Side-chain swaps in a nanobody against a Euzebya DUF952 protein

The target is a DUF952 domain-containing protein from Euzebya, possibly just one domain of it: MTAGPVIVHVIGRDEWAAVADVLAPASLEVEGFVHCADPDQVAGVIERYYADRDDLLLLQIDVGRVEAPIVREDTTGRGEAFPHVYGPIPRAAVVDVTPA

The starting nanobody, numbered sequentially rather than by an antibody scheme, was: DVQLVESGGGLVQPGGSLRLSCAASGDIDDFYYMGWYRQAPGKQRELVATILSNGNTNYADSVKGRFTISRDNAKNTVYLQMNSLRPEDTAVYYCNAYEDAWNDYGPEYWGQGTLVTVSS

The two are predicted to dock like this:
Amino acid sequence: MTAGPVIVHVIGRDEWAAVADVLAPASLEVEGFVHCADPDQVAGVIERYYADRDDLLLLQIDVGRVEAPIVREDTTGRGEAFPHVYGPIPRAAVVDVTPA
Amino acid sequence: DVQLVESGGGLVQPGGSLRLSCAASGDIDDFYYMGWYRQAPGKQRELVATILSNGNTNYADSVKGRFTISRDNAKNTVYLQMNSLRPEDTAVYYCNAYEDAWNDYGPEYWGQGTLVTVSS
Repeated sequence: MTAGPVIVHVIGRDEWAAVADVLAPASLEVEGFVHCADPDQVAGVIERYYADRDDLLLLQIDVGRVEAPIVREDTTGRGEAFPHVYGPIPRAAVVDVTPA
Repeated sequence: DVQLVESGGGLVQPGGSLRLSCAASGDIDDFYYMGWYRQAPGKQRELVATILSNGNTNYADSVKGRFTISRDNAKNTVYLQMNSLRPEDTAVYYCNAYEDAWNDYGPEYWGQGTLVTVSS
């Protein structure tokens, strides 16, 4: 098996500072899943959805530590599927935090 | 400015039906998310149903099989068909929405609410 994959969650510095045991953004309640991206999708996500932000962090998430289902799907209809995590993500699954 | 306006609430007997509508107006192209929450007196506001721009839906367990959400993207309008209504469905129903996927803050736009009363 090649090296285990990571997926990336984009979050603001203040929002990350408020995370305790689990990462459970508003989308988990509202949409039923956490928005994530494969590493090669991150630049496009930032450009499209976060272009006016300078407070962003990239959370590198070890897929092996995520118990919730990860489903790659296109919910926007723009032709690109993203890994969606259908449950809370343990803070311990975040293996690196870097500035965007 | 974006405004959400709900309609269709009212008084209905148990077992009855109502159809809620929520029309969006203002300077906006499309919503990624549209949905419904409700709040009964003395209770926390709770999610009822969600519909995404690709048509994916999510329902609270308490309404599955009885409520159906749909949307008309051309009109920026979301509907909630409520069948087999019960007294516990009595609440103010709020339309809500946001424009873009990857929203960290939850629903950005809220209507003023429409009252649904289910009583004999």

All structures and binding outcomes here were predicted by computer, and none was measured experimentally.

Step 1 was Y105G in CDR3, which in silico should not appreciably alter affinity for the target. The tyrosine had hydrogen-bonded to the target's R53, whereas glycine made no lasting contact. That bond was apparently worth little, and the starting design remained the running best.

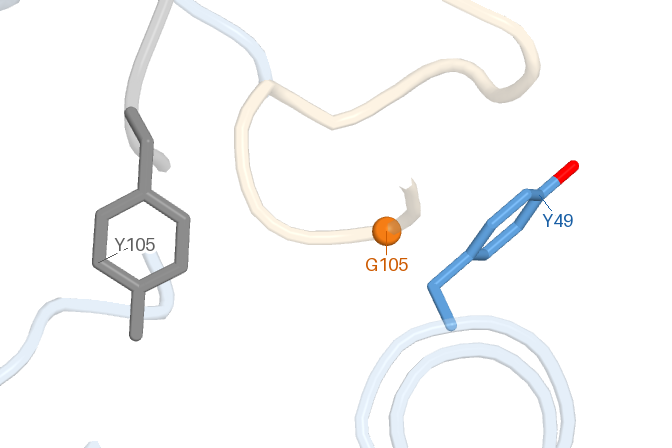
Y105G near the target's Y49, with the old binder laid onto the new pose, the old side chain in gray, the new one in orange and target residues in blue. Throughout, dashed lines are the polar contacts of just the one model drawn; some don't hold up in repeat predictions, and the text doesn't count them.

Step 2 introduced Y105R, and the predicted interaction strengthened. Arginine gave up the tyrosine's hydrogen bond and sat close to the target's R53, while the binder's D104 came near the target's E15. Both pairings put like charges together, so these contacts did not explain the gain. Y105R was carried forward.

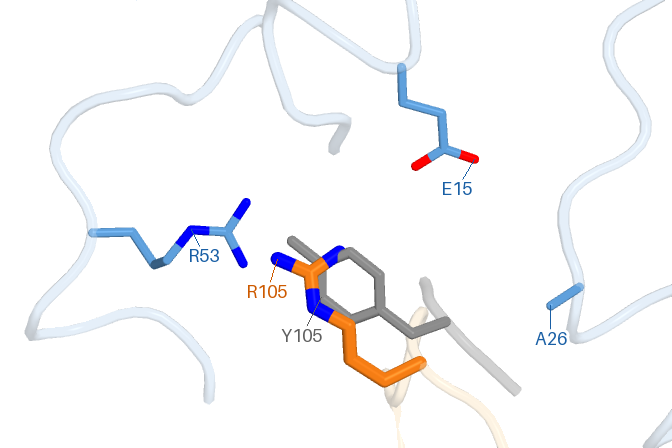
Y105R with the target's E15, A26 and R53.

Step 3, Y32D/N56R, was predicted to be severely detrimental to binding. In CDR1, Y32 had hydrogen-bonded to the target's E31 and T75 and rested against both, as well as T76. In CDR2, N56 had hydrogen-bonded to the target's E73. The variant could not be placed reliably on the target, so there were no new contacts to interpret, and the pair was discarded.

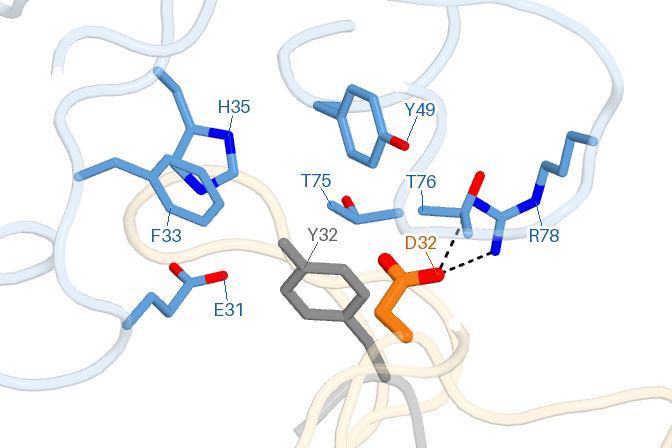
Y32D from the Y32D/N56R pair, with target residues including E31, T75, T76 and R78.

Step 4 tested Y32D alone, and the modelled association was far weaker than in the running best. Aspartate touched the target's T76 and formed a salt bridge with its R78, but lost the tyrosine's contacts with E31 and T75. The binder's L52 and Y98 also let go of the target's E31, although its Y33 picked up a contact there. One new ion pair seemingly could not replace a ring with two hydrogen bonds. This swap could have sufficed for the previous loss, leaving the effect of N56R unknown. It was not kept.

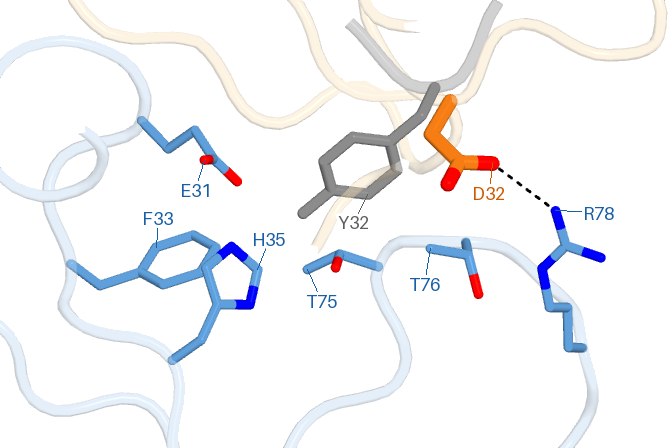
Y32D alone, with target residues including E31, H35, T75, T76 and R78.

Step 5 was Y33F/L52I, whose computed affinity was much lower than that of the running best. In CDR1, F33 kept the tyrosine's contact with the target's V30 and added E31. In CDR2, I52 lay against the target's E31, F33 and T75, as leucine had. Nearby, however, the binder's N54 and N56 lost their hydrogen bonds to the target's D74 backbone and E73. Isoleucine branches closer to the backbone and may have nudged CDR2, but neither swap was tested alone. Both were dropped.

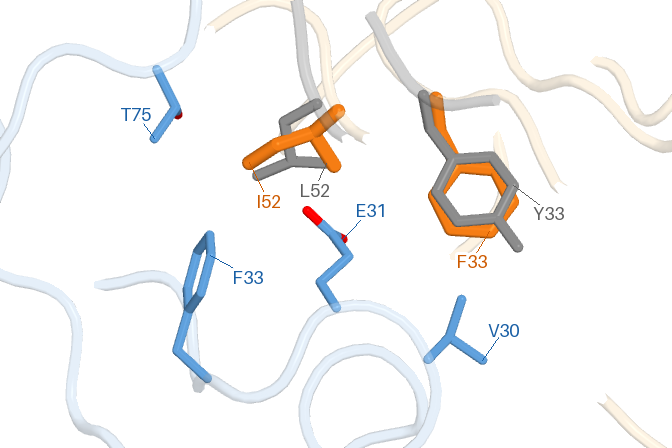
Y33F/L52I with the target's V30, E31, F33 and T75.

The short version for step 6, W102G: much worse predicted binding. This CDR3 tryptophan had nestled among the target's H35, C36, A37, V45, Y49, Y50 and F82, with a backbone hydrogen bond to Y50. Glycine only grazed H35 and Y50, and a new salt bridge from the binder's D100 to the target's R48 did not compensate. Emptying this largely hydrophobic, aromatic pocket was the likely cost, so tryptophan stayed.

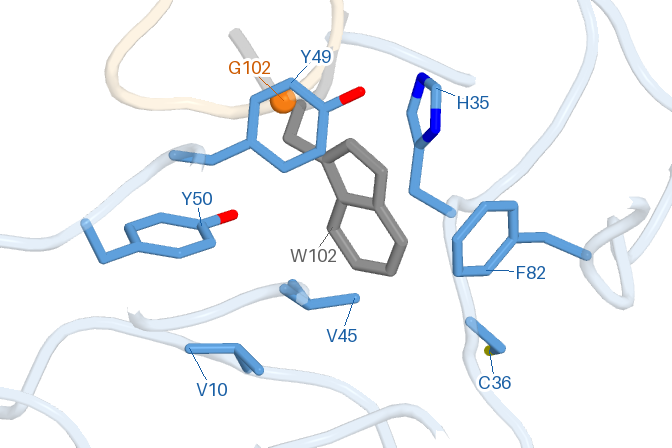
W102G with target residues including H35, V45, Y49, Y50 and F82.

Step 7 was Y32F, which in silico should lower affinity. Phenylalanine lay against the target's E31, H35, T75 and T76, but without a hydroxyl it lost the hydrogen bonds to E31 and T75. The loss was smaller than with aspartate, suggesting that the ring and the hydroxyl each contributed. Tyrosine was retained.

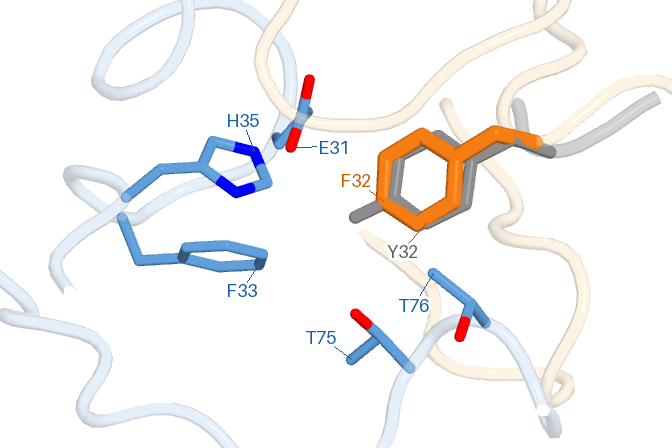
Y32F with the target's E31, F33, H35, T75 and T76.

Step 8 introduced N54G in CDR2, and the predicted interaction persisted about unaltered. Glycine preserved the backbone-to-backbone hydrogen bond with the target's T75, but lost asparagine's packing there and its bond to the D74 backbone. The binder's S53 and N56 each lost a hydrogen bond too, while its Y32 gained contact with the target's H35 and its N56 with T75. The asparagine side chain thus looked dispensable, perhaps because the main chain did the work. The running best was unchanged.

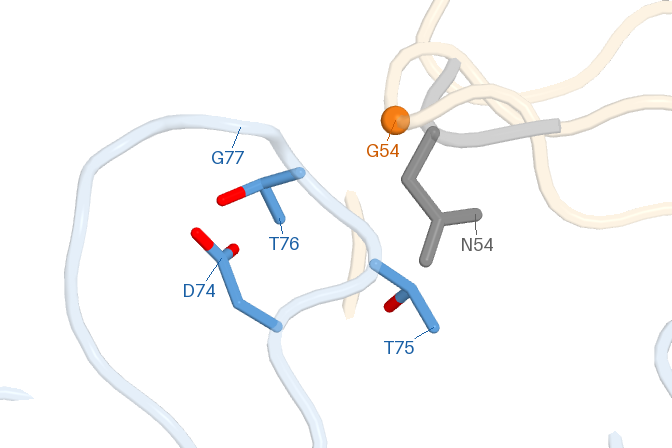
N54G beside the target's D74, T75, T76 and G77.

Step 9, Y32T, was strongly detrimental to computed binding. Of the tyrosine's target partners, threonine reached only T76. The binder's L52 and N58 came off the target's E31, and its N54 lost the bond to the D74 backbone. New hydrogen bonds from the binder's N56 and D100 to the target's Y86 and Y49 did not make up for this. Since a neutral side chain fared as poorly as aspartate, missing bulk and reach seemed a better explanation than charge. The swap was dropped.

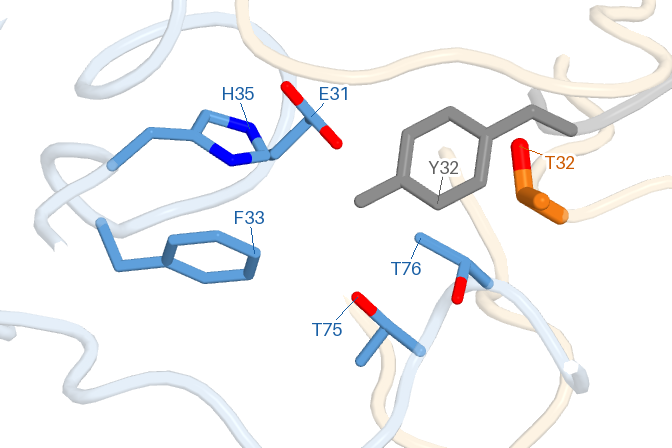
Y32T with the target's E31, F33, H35, T75 and T76.

In step 10, with Y33R, the predicted association was stronger than in the running best. Tyrosine had only leaned on the target's V30. Arginine kept that contact, extended along E31 and formed a salt bridge with it, while the binder's Y98 lost its hydrogen bond to that glutamate. In CDR3, N103 gained hydrogen bonds to the target's Y49 backbone and R53, plus packing against Y50. Arginine plausibly suited this helical patch because its long stem could cover the valine while its charged tip met the acid. Y33R joined Y105R in the running best.

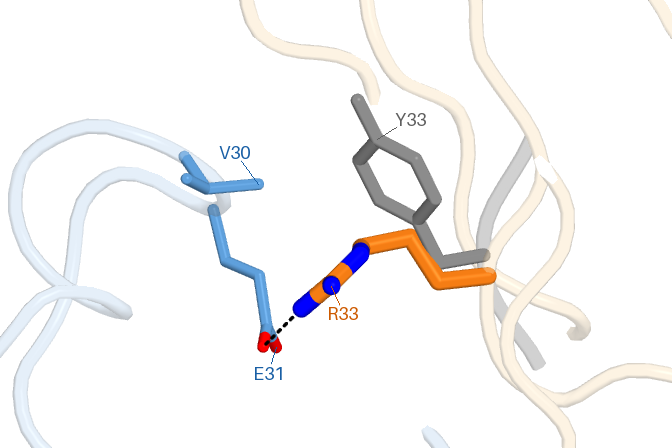
Y33R with the target's V30 and E31.

Step 11 was T50I/S53T in CDR2, and its modelled affinity was about the same as that of the running best. Isoleucine lost threonine's hydrogen bond to the target's V30 backbone but packed against V30 and E31. T53 traded serine's bond to the target's T75 backbone for contact with T76, and the binder's N103 gained contact with the target's Y49. Added packing may have offset the lost bonds. The pair was not adopted.

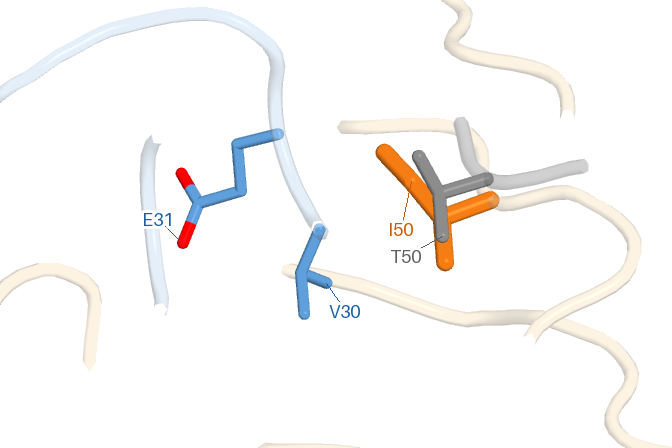
T50I from the T50I/S53T pair, with the target's V30 and E31.

The short version for step 12, R33H: much worse binding expected. Histidine still touched the target's V30 but lost both the packing and the salt bridge with E31. The binder's N103 lost its two hydrogen bonds, and its R105 no longer rested on the target's R53. Histidine is shorter and mostly uncharged at neutral pH, which supported the idea that reach and positive charge mattered here. Arginine stayed.

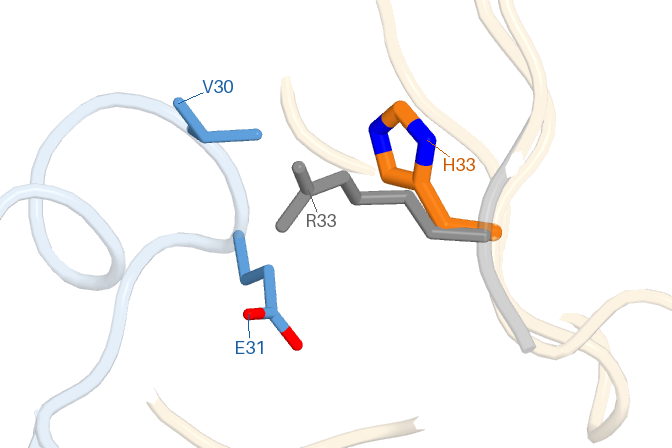
R33H with the target's V30 and E31.

Step 13 was A101P in CDR3, which in silico should leave affinity about where it was. Proline kept alanine's contact with the target's Y49 and added T76, while the binder's Y32 lost its hydrogen bond to the target's T75. The loop apparently tolerated a more rigid residue beside its tryptophan, but the swap was not carried forward.

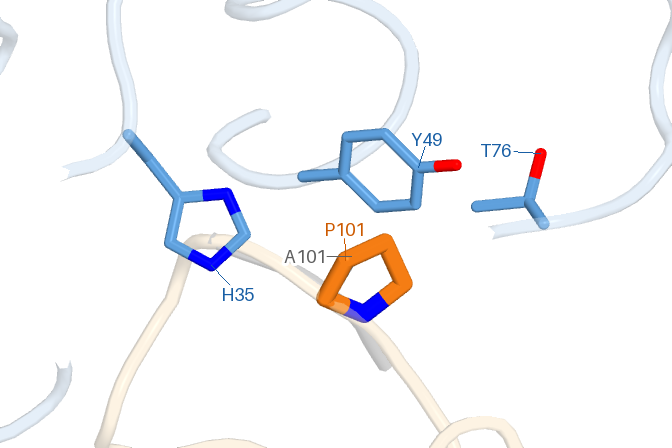
A101P with the target's H35, Y49 and T76.

Step 14 introduced N54H/N56D, and the predicted interaction weakened sharply. Histidine lost the hydrogen bond to the target's D74 backbone, but made a backbone bond with T75 and touched T75 and G77. D56 also touched the target's T75, and replaced the hydrogen bond to E73 with a close approach of two negative charges. Repulsion or the bulkier histidine might have hurt, but their effects could not be separated. Neither swap was kept.

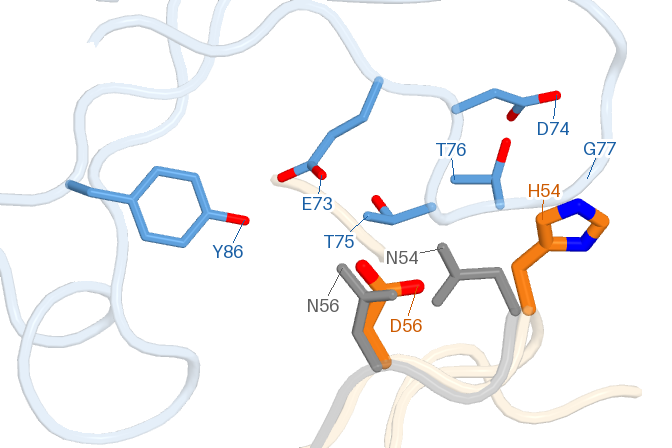
N54H/N56D with target residues including E73, D74, T75 and G77.

Step 15, N56E, was roughly neutral for computed binding. Glutamate also lost the hydrogen bond to the target's E73 and put a negative charge near it, but found a new hydrogen bond to the target's Y86. An acid at this position was therefore not enough to cause a predicted loss, perhaps because the longer side chain could reach another partner. The running best kept asparagine.

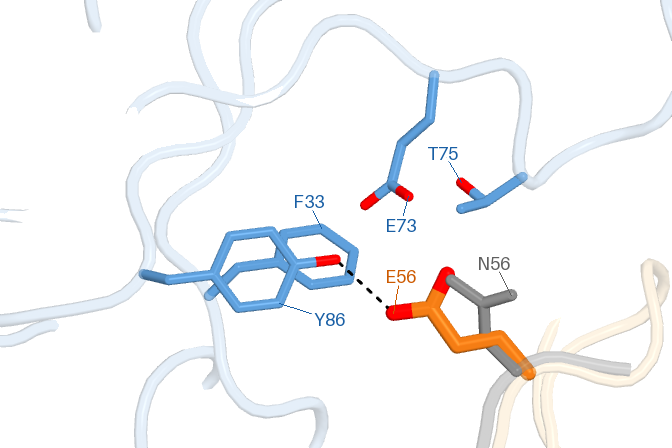
N56E with the target's F33, E73, T75 and Y86.

In step 16, with N58Y in CDR2, the modelled association was weaker than in the running best. Asparagine had hydrogen-bonded to the backbone of the target's E29 and V30 and touched E31. Tyrosine spread across the target's E29 through G32 but made neither bond. The binder's R33 also came off the target's V30, and its N103 lost contacts with the target's Y50 and R53. This stretch of backbone seemed to prefer a compact polar partner to a large ring, and the swap was dropped.

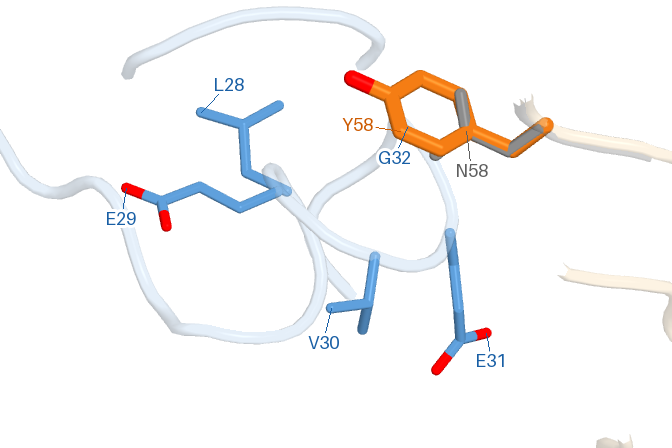
N58Y with the target's L28, E29, V30, E31 and G32.

Step 17 was S53R/D104E, and its predicted affinity was higher than that of the running best. In CDR2, the new arginine hydrogen-bonded to the backbone of the target's T76, where serine had used that of T75. In CDR3, E104 remained near the like-charged target E15 and lost aspartate's salt bridge with the target's R53. Those changes offered no clear explanation, and neither swap could be credited alone. Both were kept.

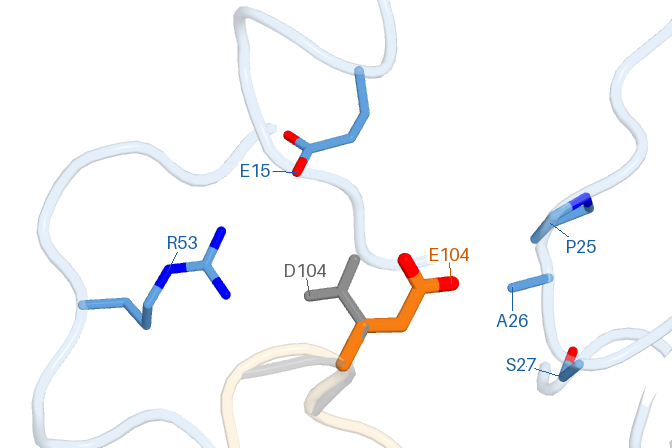
D104E from the S53R/D104E pair, with target residues including E15 and R53.

The best design overall carried Y33R/S53R/D104E/Y105R. It had a confidently modelled interface and was predicted to bind far better than the starting nanobody. Its sequence was: DVQLVESGGGLVQPGGSLRLSCAASGDIDDFYRMGWYRQAPGKQRELVATILRNGNTNYADSVKGRFTISRDNAKNTVYLQMNSLRPEDTAVYYCNAYEDAWNERGPEYWGQGTLVTVSS

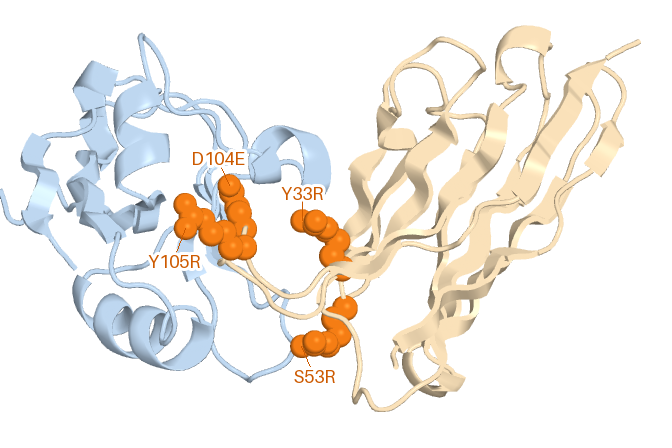
The final complex, with the target in pale blue, the binder in pale orange and the side chains that differ from the start as orange spheres.

Taken together, the predictions favor a large aromatic side chain at binder position 102, where tryptophan filled the pocket lined by the target's H35, V45, Y49, Y50 and F82. They also favor surrounding the target's E31 with tyrosine at binder position 32, whose ring and hydroxyl engaged the T75 loop as well, and a long, positively charged arginine at 33. At 58, they favor a small polar residue that can bond to the backbone of the target's E29 and V30.

Around that core, they favor arginine at binder position 105, which in the final model formed salt bridges with the target's E15 and D55, and arginine at 53 together with glutamate at 104. Binder positions 50, 54, 56 and 101 each accepted a substitution with little predicted effect, 50 as part of a pair. The predictions argue against emptying the tryptophan pocket, shortening 32 or removing its hydroxyl, giving up the charge at 33, and putting a bulky ring at 58. They also disfavor the pairs Y33F/L52I and N54H/N56D, without showing which member was responsible.